Engineer: The target is Gp42, a protein from the Caudoviricetes, the tailed bacteriophages, and the chain used here may be only one domain of it.
Target sequence: MPQRKPAFEIPDDFTLDLKLDSLTIDEIDAIEEITGQPLDSLNKAGSRRAPMLRAMAYVVMKRKFPEIEPADVGKLKLNLKGEGEAGPYRDQRVIACARLVSHFRGLTWSDVRGMELRDFNALVEQMAADIEAERRDTKRAGRGRSGGTERRTPVMT
The binder is a nanobody, numbered sequentially along its chain.
Starting binder sequence: QVQLVESGGGLVQSGDSLRLSCTASGRTSGIGWMGWYRQAPGKRRELVADISPGGITLYADSVKGRFTISRDNTKDTVYLQMNSLKPEDTAVYYCNAQLRGNGPEYWGKGTQVTVSS

Here is the predicted structure of the unmutated complex.
């Protein structure tokens, strides 16, 4: 039977539990485009959170139901668990993505923008560790190279 | 191309706990959301809980706080920890998996959970 996708509406009696680090870079950009507000506005005193939470529910439920529209999320309850700090790359997402793509062979732009933020942050941490290790190895190689090349003993006679 | 096998059902008393397991086999690399549905006699099958590959969860409010869904992606297994069981939870529980990108759904054969008062 041919499948015509009906309009999807999530029942009022359901709760979606998510953490901010479960969102992707693409999803964060979409939320900010939909709402016209930075994601960190969730934590502003006196701010109304409802449009932001609805946009979050929409982009997440779109993973399961790609054809949904914003109205389809209805009155789905969103429980935002473990509000982490805004990542250190909030204002520099494009630069951070470019650095990861440059550092890890085989990693594409689409990969970094489509991974969950927790994985993105883990790769950033690994990149920082790699750079520090390389810096320390360069210092050791420079020290050893200087000492080793100057250690030839002159021959007498 | 995916088979789902549930286990862990049974007969228990009100207030008891049960843990359901469901393991996927076959072509599992494309599995997205996995979840649990239940069907009581004379009622429609209803979603109980759903979990994404990354651990985003969806719960029916009637079970939130009592039931916990979890998943081990290395074993392609989804679990439902059911605490503080009530007679109203009596149903056949079905495992569900949907392939990514609005792909086909797969269903287990179901496991009976019966909660006596």
């Amino acid at each position: 039977m041919p499948q015509r996708k009906p309009a999807f509406e999530i029942p009022d009696d359901f709760t979606l539990d998510l953490k901010l680090d479960s969102l992707t870079i693409d999803e964060i950009d979409a939320i900010e485009e939909i709402t016209g507000q930075p994601l960190d506005s969730l934590n502003k005193a006196g701010s109304r959170r409802a449009p932001m939470l609805r946009a979050m529910a929409y982009v997440v439920m779109k993973r399961k139901f790609p054809e949904i529209e914003p109205a389809d999320v209805g009155k789905l309850k969103l429980n935002l668990k473990g509000e982490g700090e805004a990542g250190p790359y909030r204002d520099q997402r494009v630069i951070a993505c470019a650095r990861l793509v440059s550092h890890f062979r085989g990693l594409t732009w689409s990969d970094v923008r489509g991974m969950e933020l927790r994985d993105f942050n883990a790769l950033v941490e690994q990149m920082a560790a790699d750079i520090e290790a390389e810096r320390r190895d360069t210092k050791r190689a420079g020290r050893g190279r200087s000492g080793g090349t100057e250690r030839r003993t002159p021959v007498m006679t | 191309q995916v088979q789902l096998v549930e286990s862990g059902g049974g007969l228990v008393q009100s207030g008891d706990s049960l843990r359901l397991s469901c393991t996927a086999s076959g072509r599992t690399s494309g599995i997205g959301w996995m979840g649990w549905y239940r069907q009581a006699p004379g009622k429609r099958r209803e979603l109980v809980a759903d979990i994404s590959p990354g651990g985003i969860t969806l719960y029916a409010d009637s079970v939130k706080g009592r039931f916990t869904i979890s998943r081990d992606n290395t074993k392609d297994t989804v679990y439902l920890q059911m605490n503080s069981l009530k007679p109203e939870d009596t149903a056949v529980y079905y495992c569900n998996a949907q392939l990514r990108g609005n792909g086909p759904e797969y269903w287990g054969k179901g496991t009976q959970v019966t909660v006596s008062s």
What does the site look like, and how does the nanobody sit on it?

Analyst: Everything here is computed, structures and outcomes alike: the rankings rest on a model's own score for the interface, not on a measurement. The site joins a target strand, F14 to L18, to helical residues that include S22, V60, R63 and K64. It mixes greasy patches with charge.

In the starting model, the binder's CDR2 runs along that strand, with backbone hydrogen bonds from T57 to the target's D17 and from Y59 to T15. Between them, L58 packs on F14 and L16, while I56 reaches L16, L18, S22 and V60. W33 in CDR1 lies on the target's K64, and D50 forms a salt bridge with that same lysine. In the framework, the binder's D61 pairs with K77 and its K64 with D17.

Engineer: The first trial makes four CDR2 replacements: G to R at position 54, I to F at position 56, L to S at position 58 and Y to L at position 59. Is that bad news for binding?

Analyst: Yes, very bad news by the prediction, and the starting design stays the current lead. The model finds no dependable placement for this variant, so only the old contacts can be read. G54 gives a backbone hydrogen bond to the target's R118, and the other three hold the strand and its greasy surroundings. Serine is small and polar where leucine meets F14 and L16, which probably hurts, but four replacements share the blame.

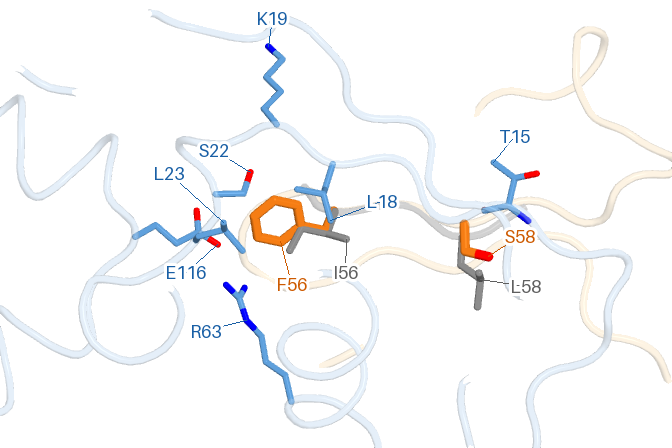
I to F at position 56 and L to S at position 58, laid onto the earlier design's pose, with old side chains gray, new ones orange and target residues such as L18, S22 and R63 blue. Here and below, any dashes link polar atoms that lie close in one sampled model; the text follows the consensus of the predictions, so the two can differ.

Engineer: Next, W to M at position 33 in CDR1 and T to D at position 57 in CDR2. Would this variant outcompete the current lead?

Analyst: No, it is predicted to lose by a wide margin, and the lead stands. The modelled interface falls apart. W33 had its broad ring on the target's K64, and T57 its backbone bond to D17. Aspartate at 57 brings a negative charge close to the target's own D17, a likely source of repulsion, though the loss of tryptophan may matter as much.

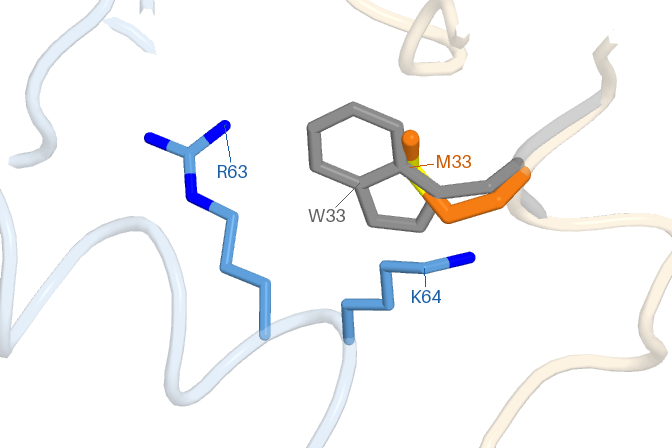
W to M at position 33, laid onto the earlier design's pose beside the target's R63 and K64.

Engineer: Does L to Y at position 58, together with N to G at position 102 in CDR3, improve binding?

Analyst: No, the prediction is much worse, and the lead is unchanged. The model can't place this one reliably either. L58 fills a greasy spot at F14 and L16, while N102 hydrogen-bonds to the target's K5 and packs on P66. Glycine has no side chain to replace that CDR3 contact, which may be part of the loss. The trial can't separate the two positions.

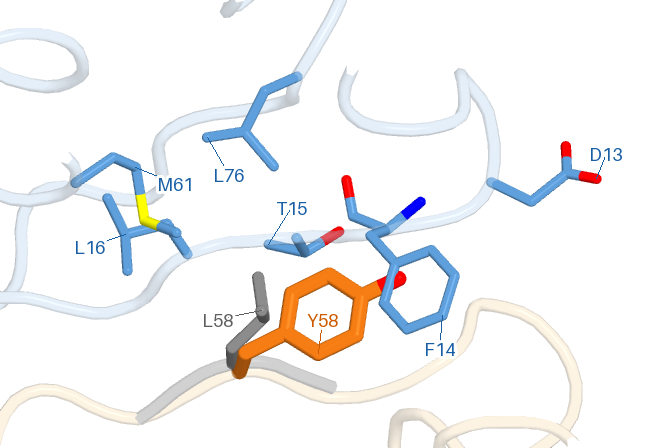
L to Y at position 58, laid onto the earlier design's pose near the target's F14, L16 and L76.

Engineer: Then I to L at position 56 with Y to R at position 59. Good news or bad?

Analyst: Bad news, plainly but not drastically, so the lead is kept. Here the predicted pose survives. L56 still packs on L18, S22 and V60, and it trades L16 for R63. R59 keeps the backbone bond to T15 and gains a salt bridge with D17, but the binder's K64 loses its own salt bridge with D17 and its packing on T15. The new arginine probably just competes for the same acid, so one charge pair replaces another.

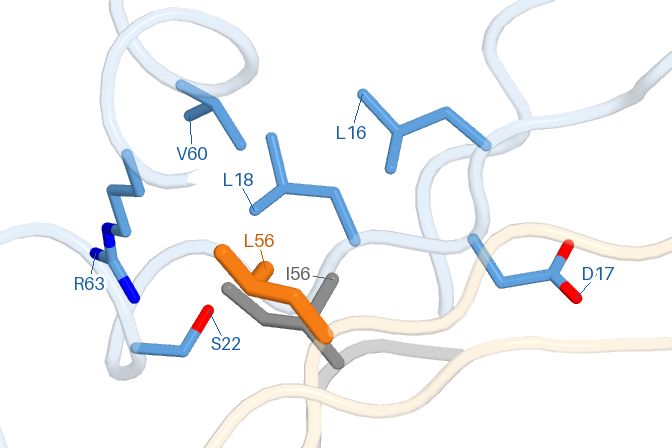
I to L at position 56, shown with the target's L16, L18, V60 and R63.

Engineer: Would a variant with I to V at position 56 and L to F at position 58 beat the lead?

Analyst: It isn't expected to; it ranks far below, and nothing is carried forward. The binding pose is lost. Both new side chains are still hydrophobic, so greasiness alone doesn't seem to be enough. Valine is smaller than isoleucine and phenylalanine is bulkier than leucine, so size is a plausible reason, with no way to apportion it.

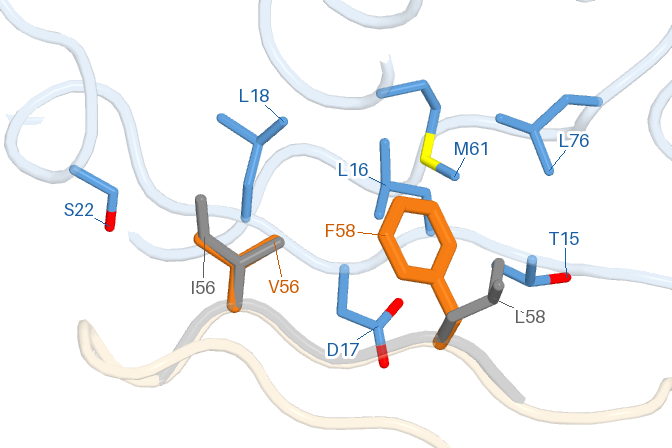
I to V at position 56 and L to F at position 58, laid onto the earlier design's pose near the target's L16, L18 and S22.

Engineer: Does L to I at position 58 with G to I at position 101 in CDR3 improve matters?

Analyst: No, the model ranks it far worse, and the lead remains. Again there is no trustworthy interface to read. Isoleucine is as greasy as leucine and similar in size, so neither property explains a failure at 58. G101 only grazes the target's P66, and a bulky side chain there may crowd the loop. The contacts don't settle which replacement is responsible.

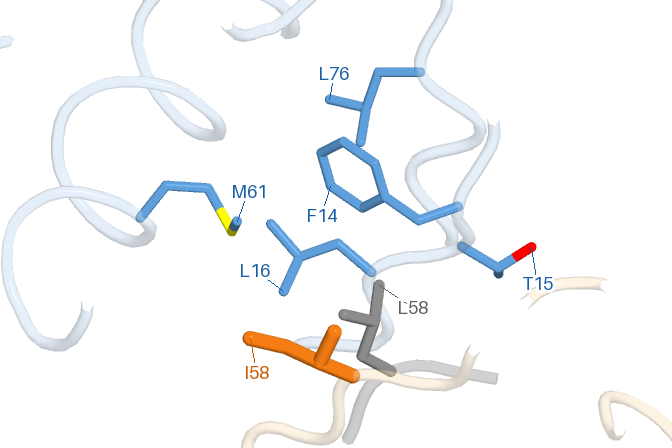
L to I at position 58, shown with the target's F14, L16, M61 and L76.

Engineer: Now four at once: W to E at position 33, G to R at position 54, T to W at position 57 and Q to D at position 98 in CDR3. Is this bad news?

Analyst: Yes, severely so in the prediction, and the lead holds. The modelled complex loses its footing. E33 and D98 both put negative charge near the target's positive K64, which looks attractive on paper, yet it doesn't rescue the variant. Arginine at 54 sets a positive charge near the target's R118, a probable drawback. With four replacements, that remains a suspicion.

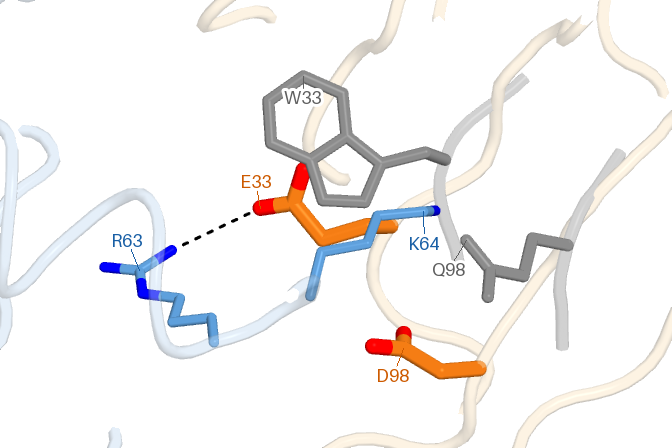
W to E at position 33 and Q to D at position 98, shown with the target's R63 and K64.

Engineer: Would T to A at position 57 with Q to H at position 98 outcompete the current lead?

Analyst: Yes, plausibly: it is predicted to be better, and it becomes the current lead. A57 keeps the backbone bond to D17, which doesn't depend on threonine's side chain. H98 now packs on the target's K64, where Q98 made only marginal contact, and Y59 also comes to pack on D17. The pair earns the gain together, and the contacts don't show how to divide it.

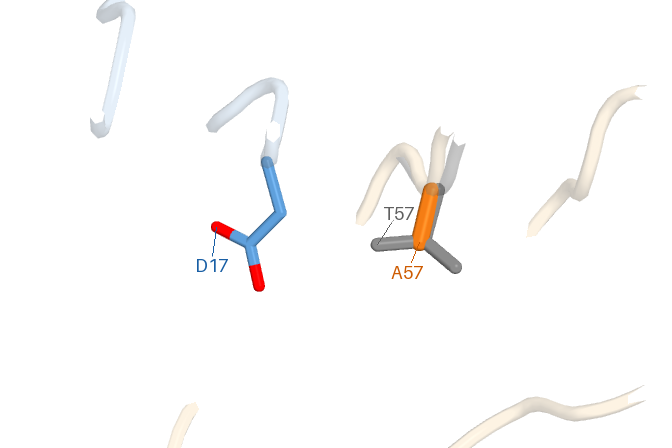
T to A at position 57, shown with the target's D17.

Engineer: From that new lead, take A to T at position 57, H to L at position 98, P to V at position 104 and E to D at position 105. Does that improve binding?

Analyst: No, it's predicted to be roughly neutral, so the lead stays. T57 keeps the backbone bond and adds another hydrogen bond to D17, while Y59 loses its packing there. L98 still packs on K64. Positions 104 and 105, late in CDR3, have no lasting contact with the target before or after. The small exchanges at D17 may simply cancel.

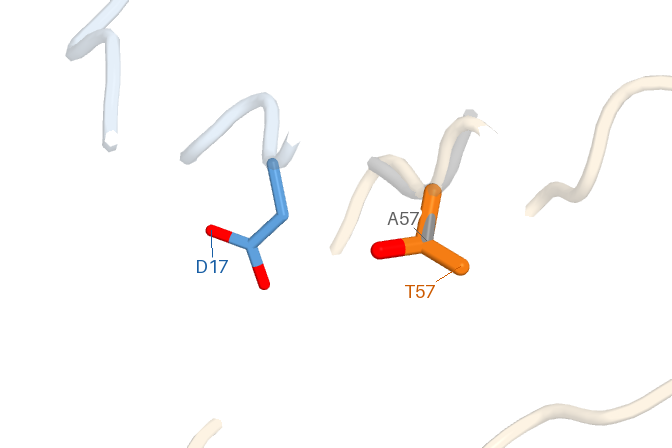
A to T at position 57, shown with the target's D17.

Engineer: D to Y at position 50, I to F at position 56, A to I at position 57 and G to S at position 101: is that bad news?

Analyst: Yes, the predicted drop is large, and the lead is retained. No stable arrangement emerges. D50 supplies the negative partner for the target's K64, and neutral tyrosine can't form that salt bridge, which is a likely cost. The set also disturbs I56 in its greasy contact, so the charge can't take all the blame.

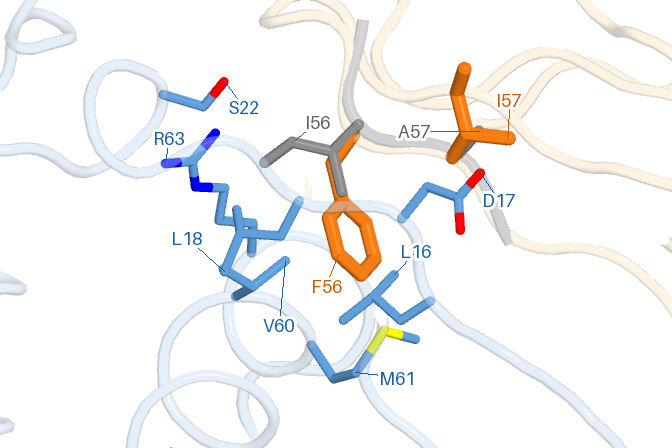
I to F at position 56 and A to I at position 57, laid onto the earlier design's pose near the target's L16, D17, L18 and V60.

Engineer: Would H to Q at position 98 with P to A at position 104 outcompete the lead?

Analyst: Plausibly not; the two look evenly matched in the prediction, and the lead doesn't change. Q98 swaps packing on K64 for hydrogen bonds to that lysine, including its backbone. A104, like P104, doesn't touch the target steadily, and W33 loses its packing on V60. Glutamine is polar enough to replace one kind of contact with another, which may explain the tie.

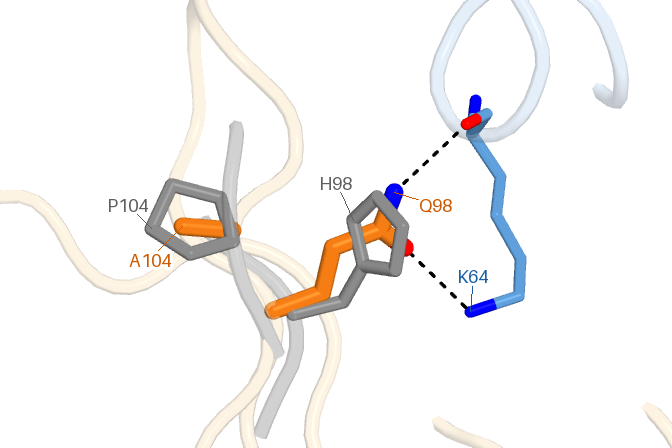
H to Q at position 98 and P to A at position 104, shown with the target's K64.

Engineer: Keep those two replacements and add L to M at position 99 and G to Y at position 103, also in CDR3. Does this four-part variant improve binding?

Analyst: Yes, it's predicted to be better, and it takes over as the current lead. Q98 hydrogen-bonds to the backbone of the target's K64. Y103 packs on P66, which G103 didn't touch, and the binder's D61 adds a hydrogen bond to the backbone of T15. M99 has no steady contact. Since the pair at 98 and 104 was neutral alone, the gain seems to need 99, 103 or both. Tyrosine's aromatic surface against proline is the likelier contributor, but that isn't isolated.

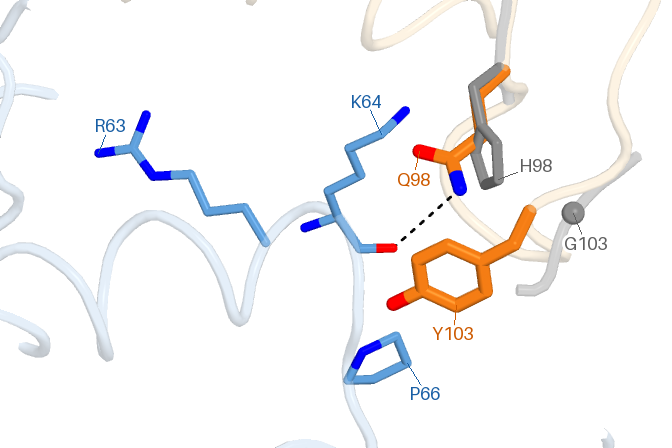
H to Q at position 98 and G to Y at position 103, shown with the target's R63, K64 and P66.

Engineer: On this lead, W to Y at position 33 and A to T at position 57. Good news or bad?

Analyst: Bad news, and a large predicted loss; the lead is kept. Yet the pose holds. Y33 packs on R63 and K64 instead of V60 and K64, T57 gains a hydrogen bond to D17, and Y59 loses its packing there. Those changes look too modest for such a fall. Threonine at 57 sat in a neutral variant earlier, so suspicion leans towards the smaller ring at 33, without proof.

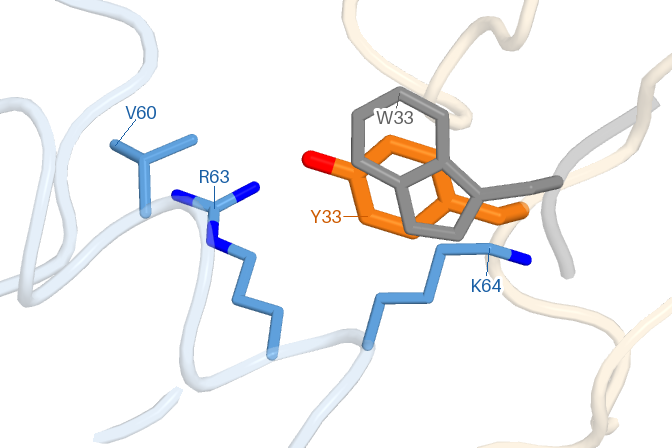
W to Y at position 33, shown with the target's V60, R63 and K64.

Engineer: Would L to V at position 58 with Y to L at position 59 beat the lead?

Analyst: No, it's expected to lose heavily, and the lead stays put. The model gives no usable pose. Valine is smaller than the leucine that packs on F14 and L16, so that patch is probably less well filled. Y59 also packs on D17 in the lead, and its replacement may add to the damage.

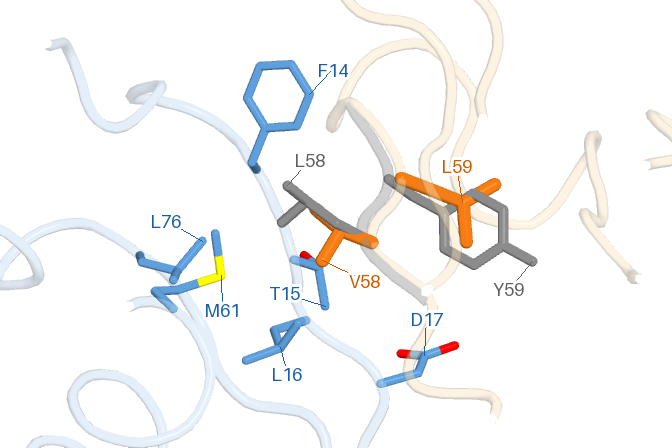
L to V at position 58 and Y to L at position 59, laid onto the earlier design's pose near the target's F14, T15, L16 and D17.

Engineer: Does a run of CDR2 replacements improve binding: I to L at position 56, A to Y at position 57, L to T at position 58 and Y to T at position 59?

Analyst: No, it makes predicted binding far worse, and the lead is unchanged. The whole stretch along the target strand is altered, and the interface is no longer resolved. Threonine at 58 is more polar than leucine, a poor match for F14 and L16, but no single position can be blamed.

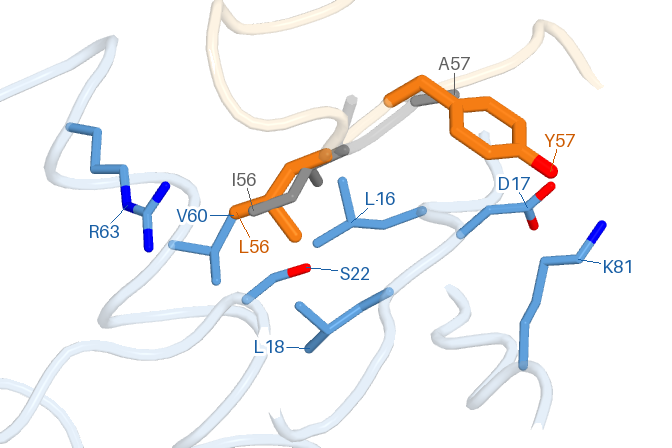
I to L at position 56 and A to Y at position 57, laid onto the earlier design's pose near the target's L16, D17, L18 and V60.

Engineer: G to S at position 30 in CDR1, with Q to L at position 98, M to L at position 99 and E to D at position 105 in CDR3. Is this bad news?

Analyst: Yes, a plain loss by the prediction, so the lead survives. L98 packs on K64 but can't make Q98's side-chain hydrogen bond to that lysine's backbone, a possible cause. Positions 30, 99 and 105 lack steady target contacts before and after, so the contacts say nothing about their share.

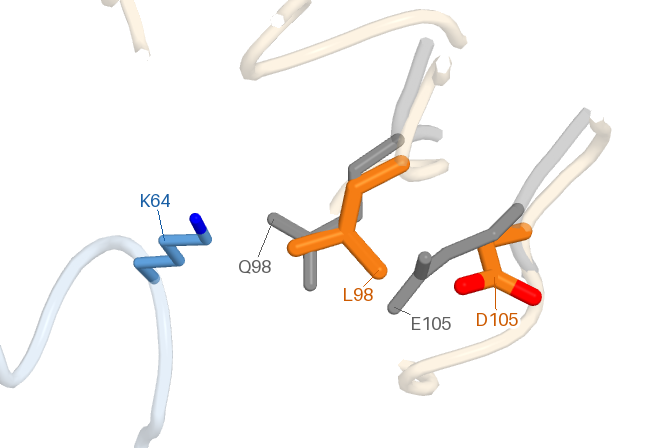
Q to L at position 98 and E to D at position 105, shown with the target's K64.

Engineer: And W to Y at position 33, A to G at position 57, L to Y at position 58 and Y to I at position 103: would that outcompete the lead?

Analyst: No, it's predicted to fall far behind, and the lead is again retained. The modelled binding mode disappears. The set touches the ring on K64, the strand-pairing stretch and the packing on P66 together. Isoleucine at 103 lacks tyrosine's aromatic ring, which may cost something, but the cause stays shared.

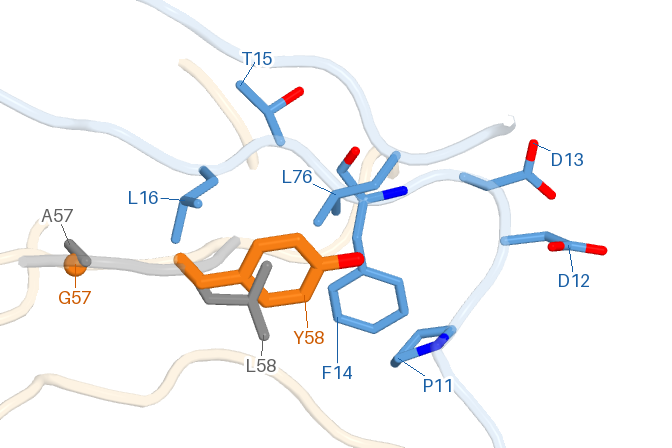
L to Y at position 58 and A to G at position 57, laid onto the earlier design's pose near the target's D13, F14, T15 and L16.

Engineer: Which design finishes as the overall best?

Analyst: The one carrying A57, Q98, M99, Y103 and A104. It's predicted to be far better than the start, with moderate confidence in its interface.
Final binder sequence: QVQLVESGGGLVQSGDSLRLSCTASGRTSGIGWMGWYRQAPGKRRELVADISPGGIALYADSVKGRFTISRDNTKDTVYLQMNSLKPEDTAVYYCNAQMRGNYAEYWGKGTQVTVSS

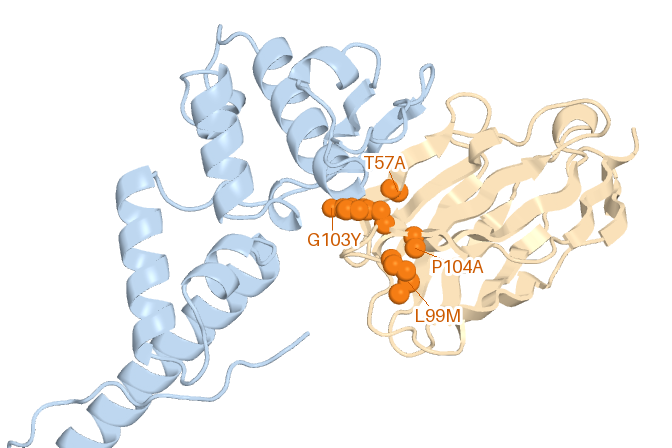
The whole final complex, with the target pale blue, the binder pale orange and the side chains that differ from the start as orange spheres.

Engineer: So what does this target want from a binder?

Analyst: The predictions favor a CDR2 that pairs with the target strand by backbone and fills the greasy patches with closely fitted side chains. Leucine at 58 suits F14 and L16; every variant that replaces it ranks far worse, whether the newcomer is polar, aromatic or branched, though never on its own. Isoleucine at 56 is also best kept, with the same caveat. At 57, alanine serves well and threonine can be tolerated; aspartate risks repelling D17.

Around the target's K64, they favor tryptophan at 33 and an acid at 50. Methionine, glutamate and tyrosine at 33 all appear in heavily losing variants. Glutamine at 98 works in the best design, and tyrosine at 103 offers an aromatic surface to P66. Arginine at 54, near R118, is best avoided. The framework's D61 and K64 pair with the target's K77 and D17; neither is ever replaced, so keeping them is prudent rather than proven.